The starting design is an antibody Fv directed at the tail assembly chaperone of an unclassified Weaselvirus, and the modelling finds no dependable placement for it on that target.

Target sequence: MKNIALMKQIRERITNDPNSLDMDIWSNDCGTVACIAGHAGIIEKEVVYWSSAYTMTPITDESWTELGARLLGVDEETADFWFHETDNQGALEILDAFIAGEEIDILEVVRETKARQWLEFSDALDEDFDA

Starting design: VH: EVQLVQSGGGLVQPGRSLRLSCTASGFFFYDYAMSWVRQAPGKGLEWVGFINEKSSGYTTEYAASVKGRFTISRDDSKSIAYLQMNSLKTEDTAVYYCTRGENIYSYWGQGTLVTVSS VL: DVVMTQSPLSLPVTPGEPASISCRSSQSLLGNNGYHALDWYLQKPGQSPQLLIYLDSIRYSGVPDRFSGSGSGTDFTLKISRVEAEDVGVYYCMQTLQIPSYTFGPGTKVDIK

Structure prediction before any mutation:
């Protein structure tokens, strides 16, 4: 069962500080910038800083994906796509849909993420390599 | 169920190389660091090193006794961790274990004996 | 490097009686998160090691509650409230606070008298 209360807390943190969301990392050292699963772990106090890793890590023997899935109440396949395959825009789209109780096609959000990444790559190419 | 099945190992002469494999199943391999621990015959456990998961940049760390000679790598598409051992010495003779995790070792392979002898 | 020591190195036991194993580190294992980076492993004869306790006092899933860990700073203890025949083997503590080298203690061999 989805943990809507926690999702709302995460959404509030991101609304209050949009730079706090970064889907390219689990969490920074102080827990002020994180992905969706990272915010969940920080709010629930199930992550700790390890000096050897110089980053926040789950307290339990769970991976970040497993921790996020458990805390947010989503299956691990959904969590895998959400946490690994979406950018900030896609991650928020999924979060907002879950909070609203709306159905969302996770794979389509992933496809849209990859399309944005491809467009960014294509736009970065200023010259014709065939010339 | 989580399984770590090791392969490789054997008898080699000093100065030679050997690669150990650790095939994982039952969990999302790409989410976990993988570590190697060895145990010389009749001796205690000695940490060898680890390789972090993709999201942590695949960083590696090694014990001083093996740094520069051993390389830990992984192939996430095959769920295999590797220990490449070069310039082997007789003091490298041990049972080598792979284990899941960077610092909390909840699952271990069955161990692979490496004997370095003239 | 953090040096780990254990006491005793050999511990003969009678089933049903308590047992206690000490582990000491050359430096504090207290992390900035308030947890001690000290784990306990058991290696039964002929087997791979198995995790018993992590972060000083957290019992790993499936480990019987007769095992408990405690300690602080540099001094740590593993207790077995009532030893069973299946508990024989070598017990290792391990520190995971400092890179590049995590270190194990030398082991405590627990045997039936």
């Amino acid at each position: 069962m989805k943990n809507i209360a926690l999702m709302k807390q995460i959404r509030e943190r991101i609304t209050n500080d949009p730079n706090s969301l970064d889907m390219d990392i689990w969490s920074n050292d102080c827990g002020t910038v994180a992905c969706i699963a990272g915010h969940a772990g920080i709010i629930e106090k199930e992550v700790v800083y390890w000096s050897s890793a110089y980053t926040m890590t789950p307290i339990t023997d769970e991976s970040w994906t497993e921790l996020g899935a458990r805390l947010l109440g989503v299956d691990e396949e959904t969590a895998d796509f959400w946490f690994h395959e979406t950018d900030n825009q896609g991650a928020l789209e999924i979060l907002d849909a879950f909070i609203a109780g709306e159905e969302i096609d996770i794979l389509e959000v992933v496809r849209e993420t990859k399309a944005r990444q491809w467009l960014e790559f294509s736009d970065a190419l200023d010259e014709d390599f065939d010339a | 169920e989580v399984q770590l099945v090791q392969s490789g190992g054997g008898l080699v002469q000093p100065g030679r190389s050997l690669r150990l494999s650790c095939t994982a199943s039952g969990f999302f391999f790409y989410d976990y660091a993988m570590s190697w621990v060895r145990q010389a015959p009749g001796k205690g456990l000695e940490w060898v090193g680890f390789i972090n998961e993709k999201s942590s940049g695949y960083t590696t760390e090694y014990a001083a006794s093996v740094k520069g000679r051993f390389t830990i790598s992984r192939d996430d598409s095959k769920s295999i961790a590797y220990l490449q051992m070069n310039s082997l010495k007789t003091e490298d003779t041990a049972v080598y274990y792979c284990t899941r995790g960077e610092n909390i070792y909840s699952y271990w392979g069955q161990g692979t004996l490496v004997t370095v002898s003239s | 490097d953090v040096v780990m020591t254990q006491s005793p190195l050999s511990l003969p036991v009678t089933p049903g009686e308590p047992a206690s194993i000490s582990c000491r580190s050359s430096q504090s294992l207290l992390g900035n998160n308030g947890y001690h980076a000290l784990d306990w492993y058991l290696q039964k004869p002929g087997q791979s090691p198995q995790l018993l306790i992590y972060l000083d006092s957290i019992r790993y899933s499936g480990v019987p509650d007769r095992f408990s860990g405690s300690g602080s700073g540099t001094d740590f203890t593993l207790k077995i409230s009532r030893v069973e025949a299946e508990d024989v083997g070598v017990y290792y503590c391990m520190q995971t606070l400092q890179i590049p080298s995590y270190t194990f203690g030398p082991g405590t061999k627990v045997d039936i008298k």

All structures and changes in binding described here are computed, and none has been checked by experiment. The prefixes H: and L: mark the binder's heavy and light chains, and residues without a prefix belong to the target. Numbering runs sequentially along each chain and follows no antibody scheme.

The first variant is H:D31N + L:N32Y + L:Y35F + L:Y60W, spanning CDR-H1, CDR-L1 and CDR-L2. With the start unplaced, the old residues have no assignable contacts. Of the two designs, the better predicted binder is the starting one, which remains the working design. The variant has no reliable pose either, so contacts cannot explain the difference.

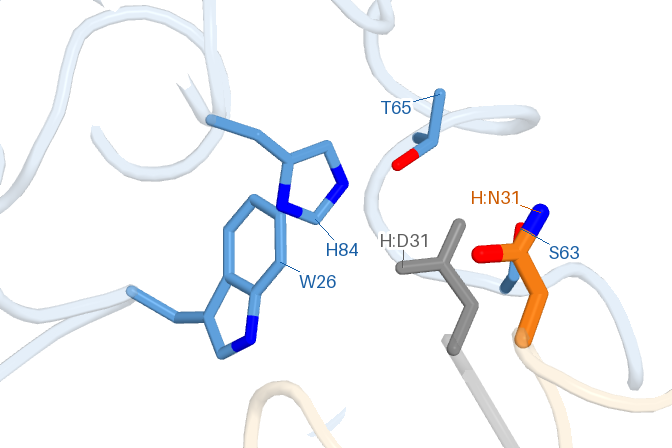
H:D31N is shown near target W26, S63, T65 and H84, with the old side chain in gray, the new one in orange and the target's residues in blue. Here and below, any dashes link polar atoms that lie close in one sampled model; the discussion ignores those that don't recur across predictions.

Next the binder is altered by H:D31F alone, which exchanges an acid with no known partner for an aromatic ring. Its predicted grip on the target loosens. The Fv still finds no settled position, and there is no structural account of the decline.

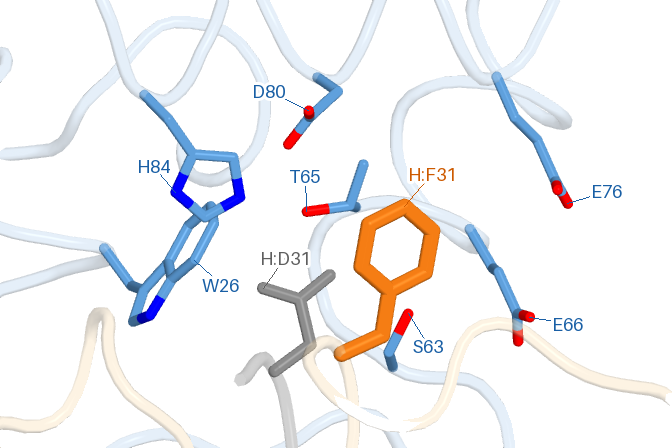
H:D31F is shown with target W26, S63, T65, E66, E76, D80 and H84.

H:D31W puts an indole in place of the same aspartate. With it introduced, predicted affinity rises sharply, and this variant becomes the working design. The Fv now has a defined pose, in which H:W31 lies against the helical target residues T65, E66, E76 and D80 and hydrogen bonds to D80. Removing a negative charge beside these acids probably helps, but phenylalanine does that too and fares worse than aspartate. The likelier explanation is that tryptophan combines a broad packing surface with an NH able to donate to a carboxylate.

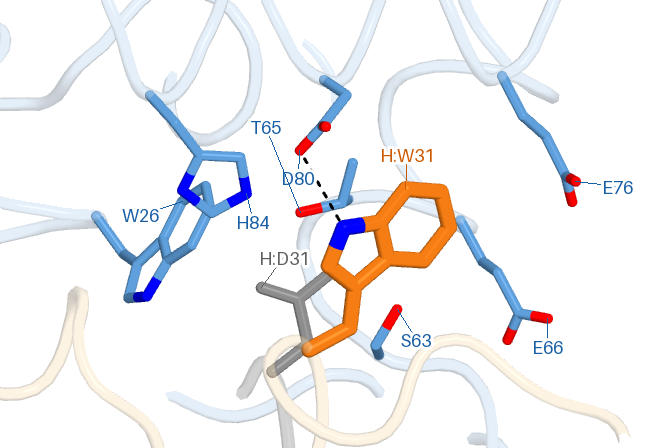
H:D31W is shown with target W26, S63, T65, E66, E76, D80 and H84.

H:S56F + H:I104R + L:L97Y reaches into CDR-H2, CDR-H3 and CDR-L3. In the working design, H:S56 hydrogen bonds to target W26, H:I104 rests against D61, and L:L97 contacts W50 while its backbone bonds to S52. Predicted binding after these substitutions is reduced, and they are set aside. H:F56 trades the bond for packing against W26, H:R104 bonds to the backbone of P58 and T60, and L:Y97 adds a bond to S51. Nearby light-chain residues gain contacts, but L:N33 lets go of Y49 and W50, and H:S106 stops packing against D61. Poorer packing around D61 may be the cost, though no substitution is tested alone.

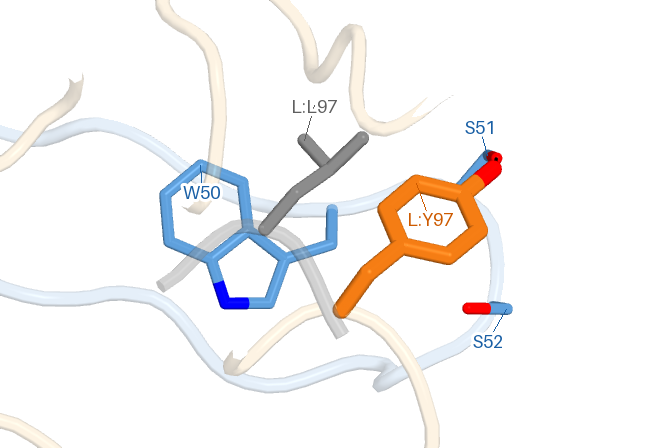
L:L97Y is shown with target W50, S51 and S52.

Another variant is H:Y30N + L:N33Q + L:Y35A + L:L97F. H:Y30 lies against target D80 and bonds to it, and L:N33 touches V48 and W50 and bonds to the Y49 backbone. L:Y35 covers V48 and I59, while L:L97 meets W50 and S52. If these substitutions go ahead, the working design is expected to remain the better binder. L:F97 preserves the leucine's contacts, but H:N30 and L:A35 only graze the target. L:Q33 bonds to the V47 backbone, leaving Y49 to L:N32, and H:E53 loses its bond to W26. Shrinking both tyrosines plausibly gives up useful surface.

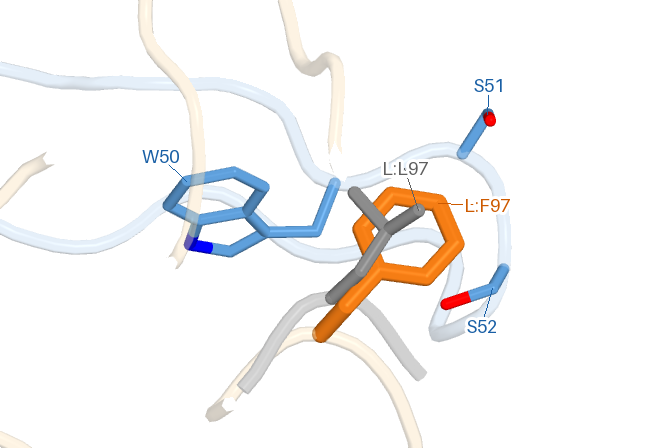
L:L97F is shown with target W50, S51 and S52.

H:E53R + H:I104F + L:L55I replaces a glutamate that touches and bonds to target W26, the isoleucine against D61, and a leucine against W50 and I59. Between this variant and the working design, the better predicted binder by far is the working design. The variant can no longer be placed reliably. Charge reversal beside W26 or crowding at D61 could be responsible, but the effects cannot be separated.

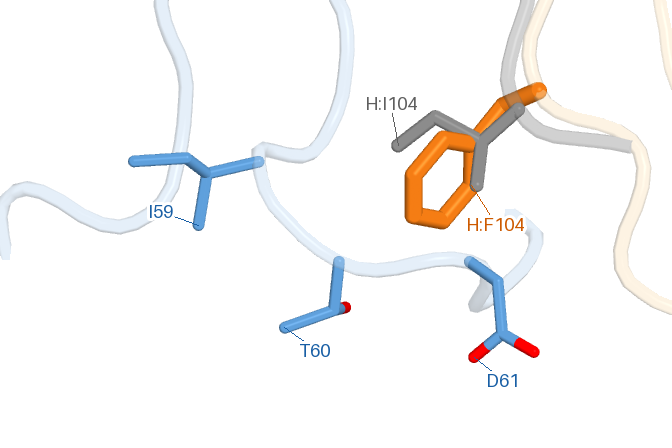
H:I104F is shown with target I59, T60 and D61.

The binder is then altered by H:Y32K in CDR-H1, where the tyrosine leans on target S63 and hydrogen bonds to E66. Its modelled grip loosens greatly, and the pose becomes uncertain. Lysine might seem a natural match for such an acidic neighbourhood, but a flexible charged chain apparently cannot replace the packing of a ring.

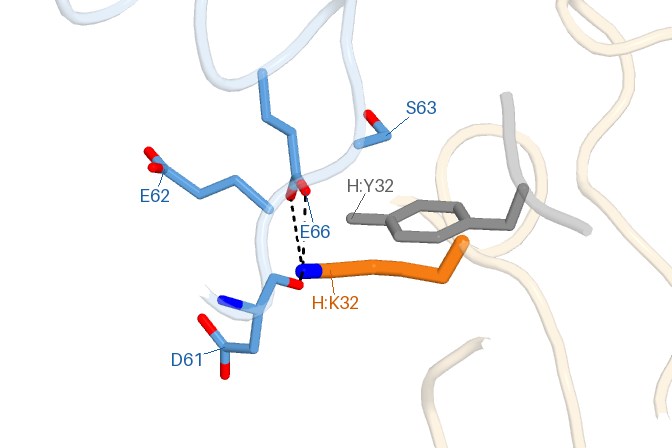
H:Y32K is shown with target D61, E62, S63 and E66.

L:Y60T shortens a CDR-L2 residue that hydrogen bonds to target D61. With it introduced, computed affinity falls. The threonine makes no lasting contact with the target, presumably because its hydroxyl cannot reach. The salt bridge from H:R100 to D61 also disappears, as do the contacts of L:N33 with Y49 and W50, suggesting that the tyrosine steadies more than its own bond.

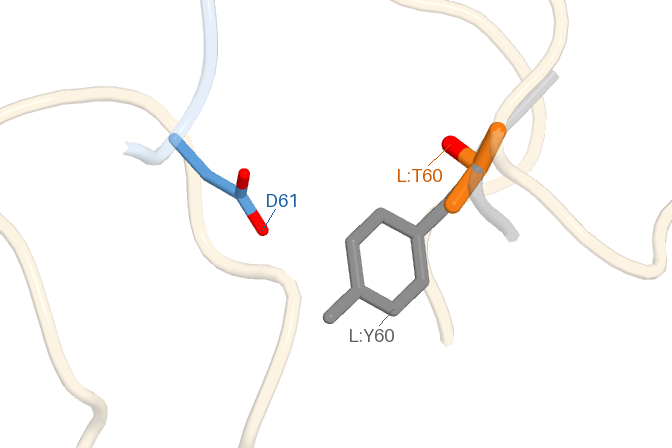
L:Y60T is shown with target D61.

H:W31R replaces the indole that spans target T65, E66, E76 and D80 and bonds to D80. Predicted binding after this substitution is greatly reduced, and no dependable pose remains. Arginine offers both hydrogen bond donors and a complementary charge, so the result suggests that this site also depends on the size and rigid shape of tryptophan.

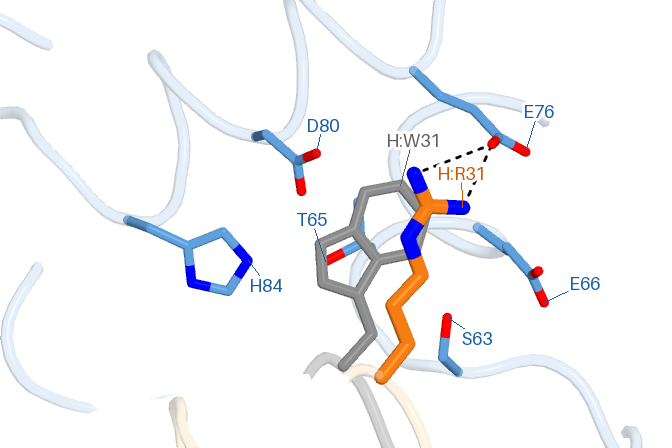
H:W31R is shown with target S63, T65, E66, E76, D80 and H84.

H:S106Q lengthens a CDR-H3 residue that sits against target D61 and hydrogen bonds to it. If this goes ahead, the working design is predicted to be much the better binder. The variant has no trustworthy placement. Glutamine can also form hydrogen bonds, so the likely difficulty is fitting it into a space suited to serine.

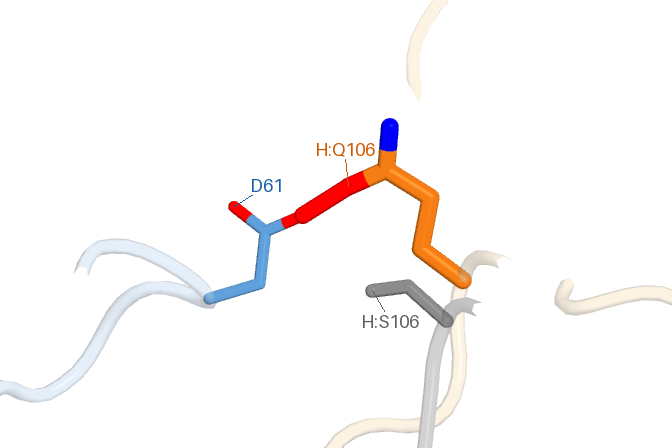
H:S106Q is shown with target D61.

H:Y32F + L:N33S + L:L55I is a conservative set. H:Y32 touches target S63 and bonds to E66, L:N33 meets V48, W50 and the Y49 backbone, and L:L55 contacts W50 and I59. Of the variant and the working design, neither is predicted to bind clearly better, so the working design stays. H:F32 lies against S63 and E66 without the hydrogen bond, while L:S33 and L:I55 give up W50 and retain their other partners. Taken with the lysine result, this suggests that the ring at H:32 matters more than its hydroxyl.

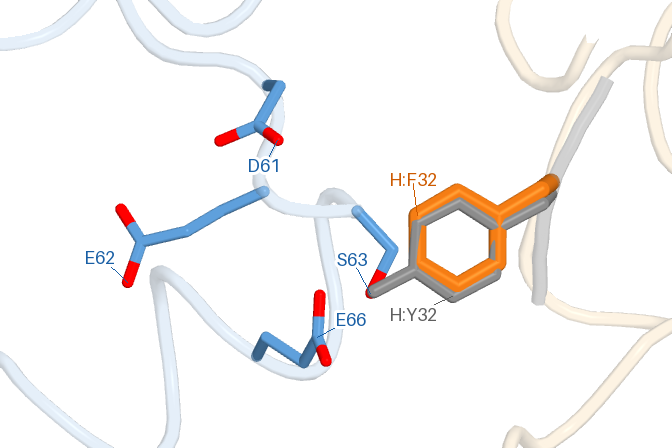
H:Y32F is shown with target D61, E62, S63 and E66.

The binder is next altered by H:Y30F + H:E53K + H:S55T + L:Q98G. Beforehand, H:Y30 bonds to target D80, H:E53 bonds to W26, H:S55 touches W26 and bonds to H84, and L:Q98 only brushes S52. The predicted grip loosens greatly, and the pose is no longer defined. Phenylalanine lacks a hydroxyl to offer D80, and a positive residue at H:53 again accompanies a large loss. Both are suspects, but neither is isolated.

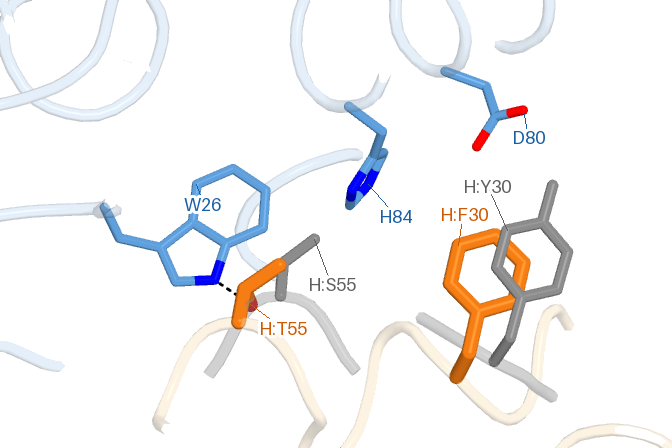
H:S55T and H:Y30F are shown with target W26, D80 and H84.

H:S56F + L:N32S + L:A37M + L:L97Y combines substitutions in CDR-H2, CDR-L1 and CDR-L3. H:S56 bonds to target W26, L:N32 skims Y49 and S51, and L:A37 and L:L97 both contact W50, with the leucine's backbone bonding to S52. With these introduced, predicted affinity rises, and the variant becomes the working design. H:F56 nestles against W26 and W64, and L:M37 keeps the contact with W50, while L:S32 and L:Y97 touch the target only lightly. H:S55 shifts its bond from H84 to W26 as H:E53 loses its own, and H:N103 takes over from L:N33 against W50.

Better hydrophobic cover for the target's tryptophans is a plausible reason. H:S56F and L:L97Y also appear in the weaker variant containing H:I104R, so the accompanying substitutions evidently matter.

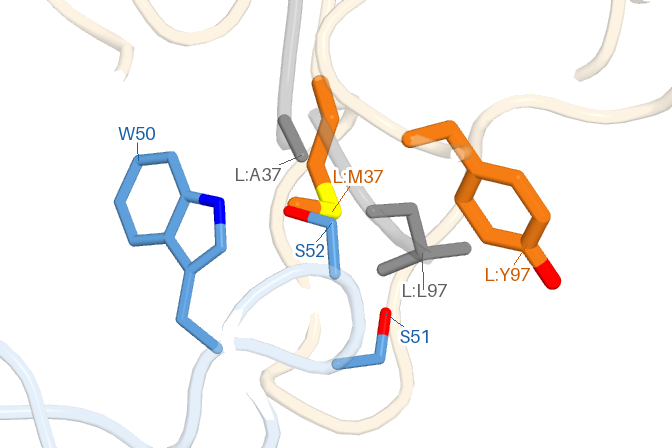
L:L97Y and L:A37M are shown with target W50, S51 and S52.

H:Y30N + H:W31L + H:F56I + L:S32F is made on this new working design. H:Y30 and H:W31 both bond to target D80, with the indole also covering T65, E66 and E76. H:F56 contacts W26 and W64, and L:S32 grazes Y49. Computed binding after the change is greatly reduced, and the variant cannot be placed with confidence. Removing the heavy-chain rings probably strips out the main anchors, in keeping with the other results at H:31.

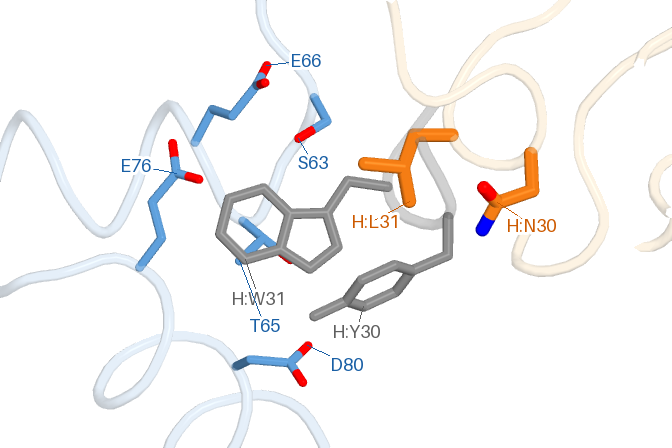
H:W31L and H:Y30N are shown with target S63, T65, E66, E76 and D80.

In H:Y32W + H:E102K + L:I99V, the outgoing tyrosine lies against target E62 and S63 and bonds to E66 and the S63 backbone. H:E102 has only glancing contact with S52 and A53, as does L:I99 with S52. If these substitutions go ahead, the working design is predicted to be outperformed, so they are kept. H:W32 spreads across E62, S63 and E66 without the tyrosine's bonds, again suggesting that aromatic surface is what counts there. L:V99 settles against S52 and Y54, and H:F56 gains T55, while H:S106 loses its packing against D61. H:K102 hardly reaches A53 and T55, though its charge may suit an acidic target. The gain belongs to the set as a whole.

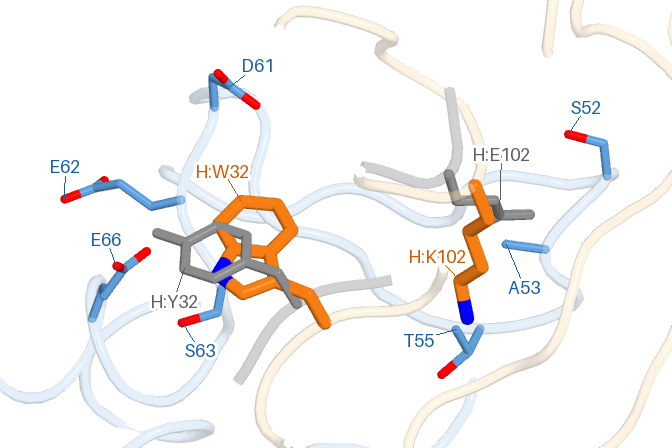
H:Y32W and H:E102K are shown with target S52, A53, T55, D61, E62, S63 and E66.

That variant is the best design overall, with a confidently modelled interface and far better predicted binding than the start. It carries H:D31W + H:Y32W + H:S56F + H:E102K + L:N32S + L:A37M + L:L97Y + L:I99V.

Final design: VH: EVQLVQSGGGLVQPGRSLRLSCTASGFFFYWWAMSWVRQAPGKGLEWVGFINEKSFGYTTEYAASVKGRFTISRDDSKSIAYLQMNSLKTEDTAVYYCTRGKNIYSYWGQGTLVTVSS VL: DVVMTQSPLSLPVTPGEPASISCRSSQSLLGSNGYHMLDWYLQKPGQSPQLLIYLDSIRYSGVPDRFSGSGSGTDFTLKISRVEAEDVGVYYCMQTYQVPSYTFGPGTKVDIK

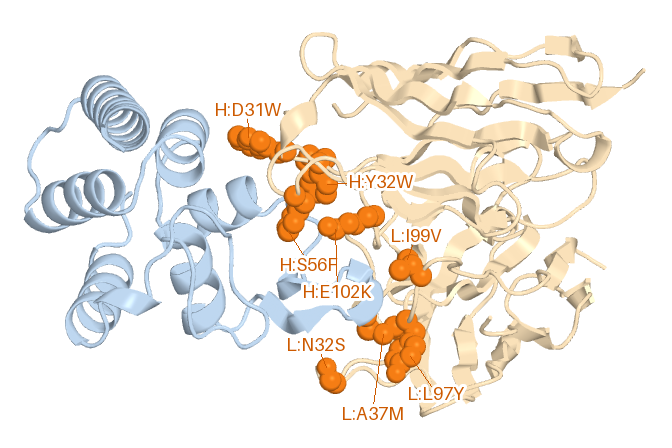
The whole final complex is shown with the target in pale blue, the binder in pale orange and the side chains that differ from the start as orange spheres.

Against this target, the predictions favor an aromatic CDR-H1 laid over the acidic surface of E62, E66, E76 and D80. Tryptophan at H:31 has the clearest support, flanked by a ring at H:32 and a tyrosine at H:30 that also bonds to D80. Target D61 is best served by a salt bridge from H:R100, packing from H:I104, and hydrogen bonds from a small serine at H:106 and a long-reaching tyrosine at L:60. On the weaker evidence of combined substitutions, the target's tryptophans favor hydrophobic partners, with H:F56 against W26 and W64, and L:M37, L:L55 and H:I104 around W50. CDR-L1 and CDR-L3 complete the interface along V48 to Y54, with several hydrogen bonds involving backbone atoms.

The predictions argue against trading the rings at H:31 or H:32 for positive charges, however acidic the surface looks, and against enlarging H:106 or shortening L:60. Positive residues at H:53 and replacements for H:Y30 also deserve caution, although they are seen only alongside other substitutions.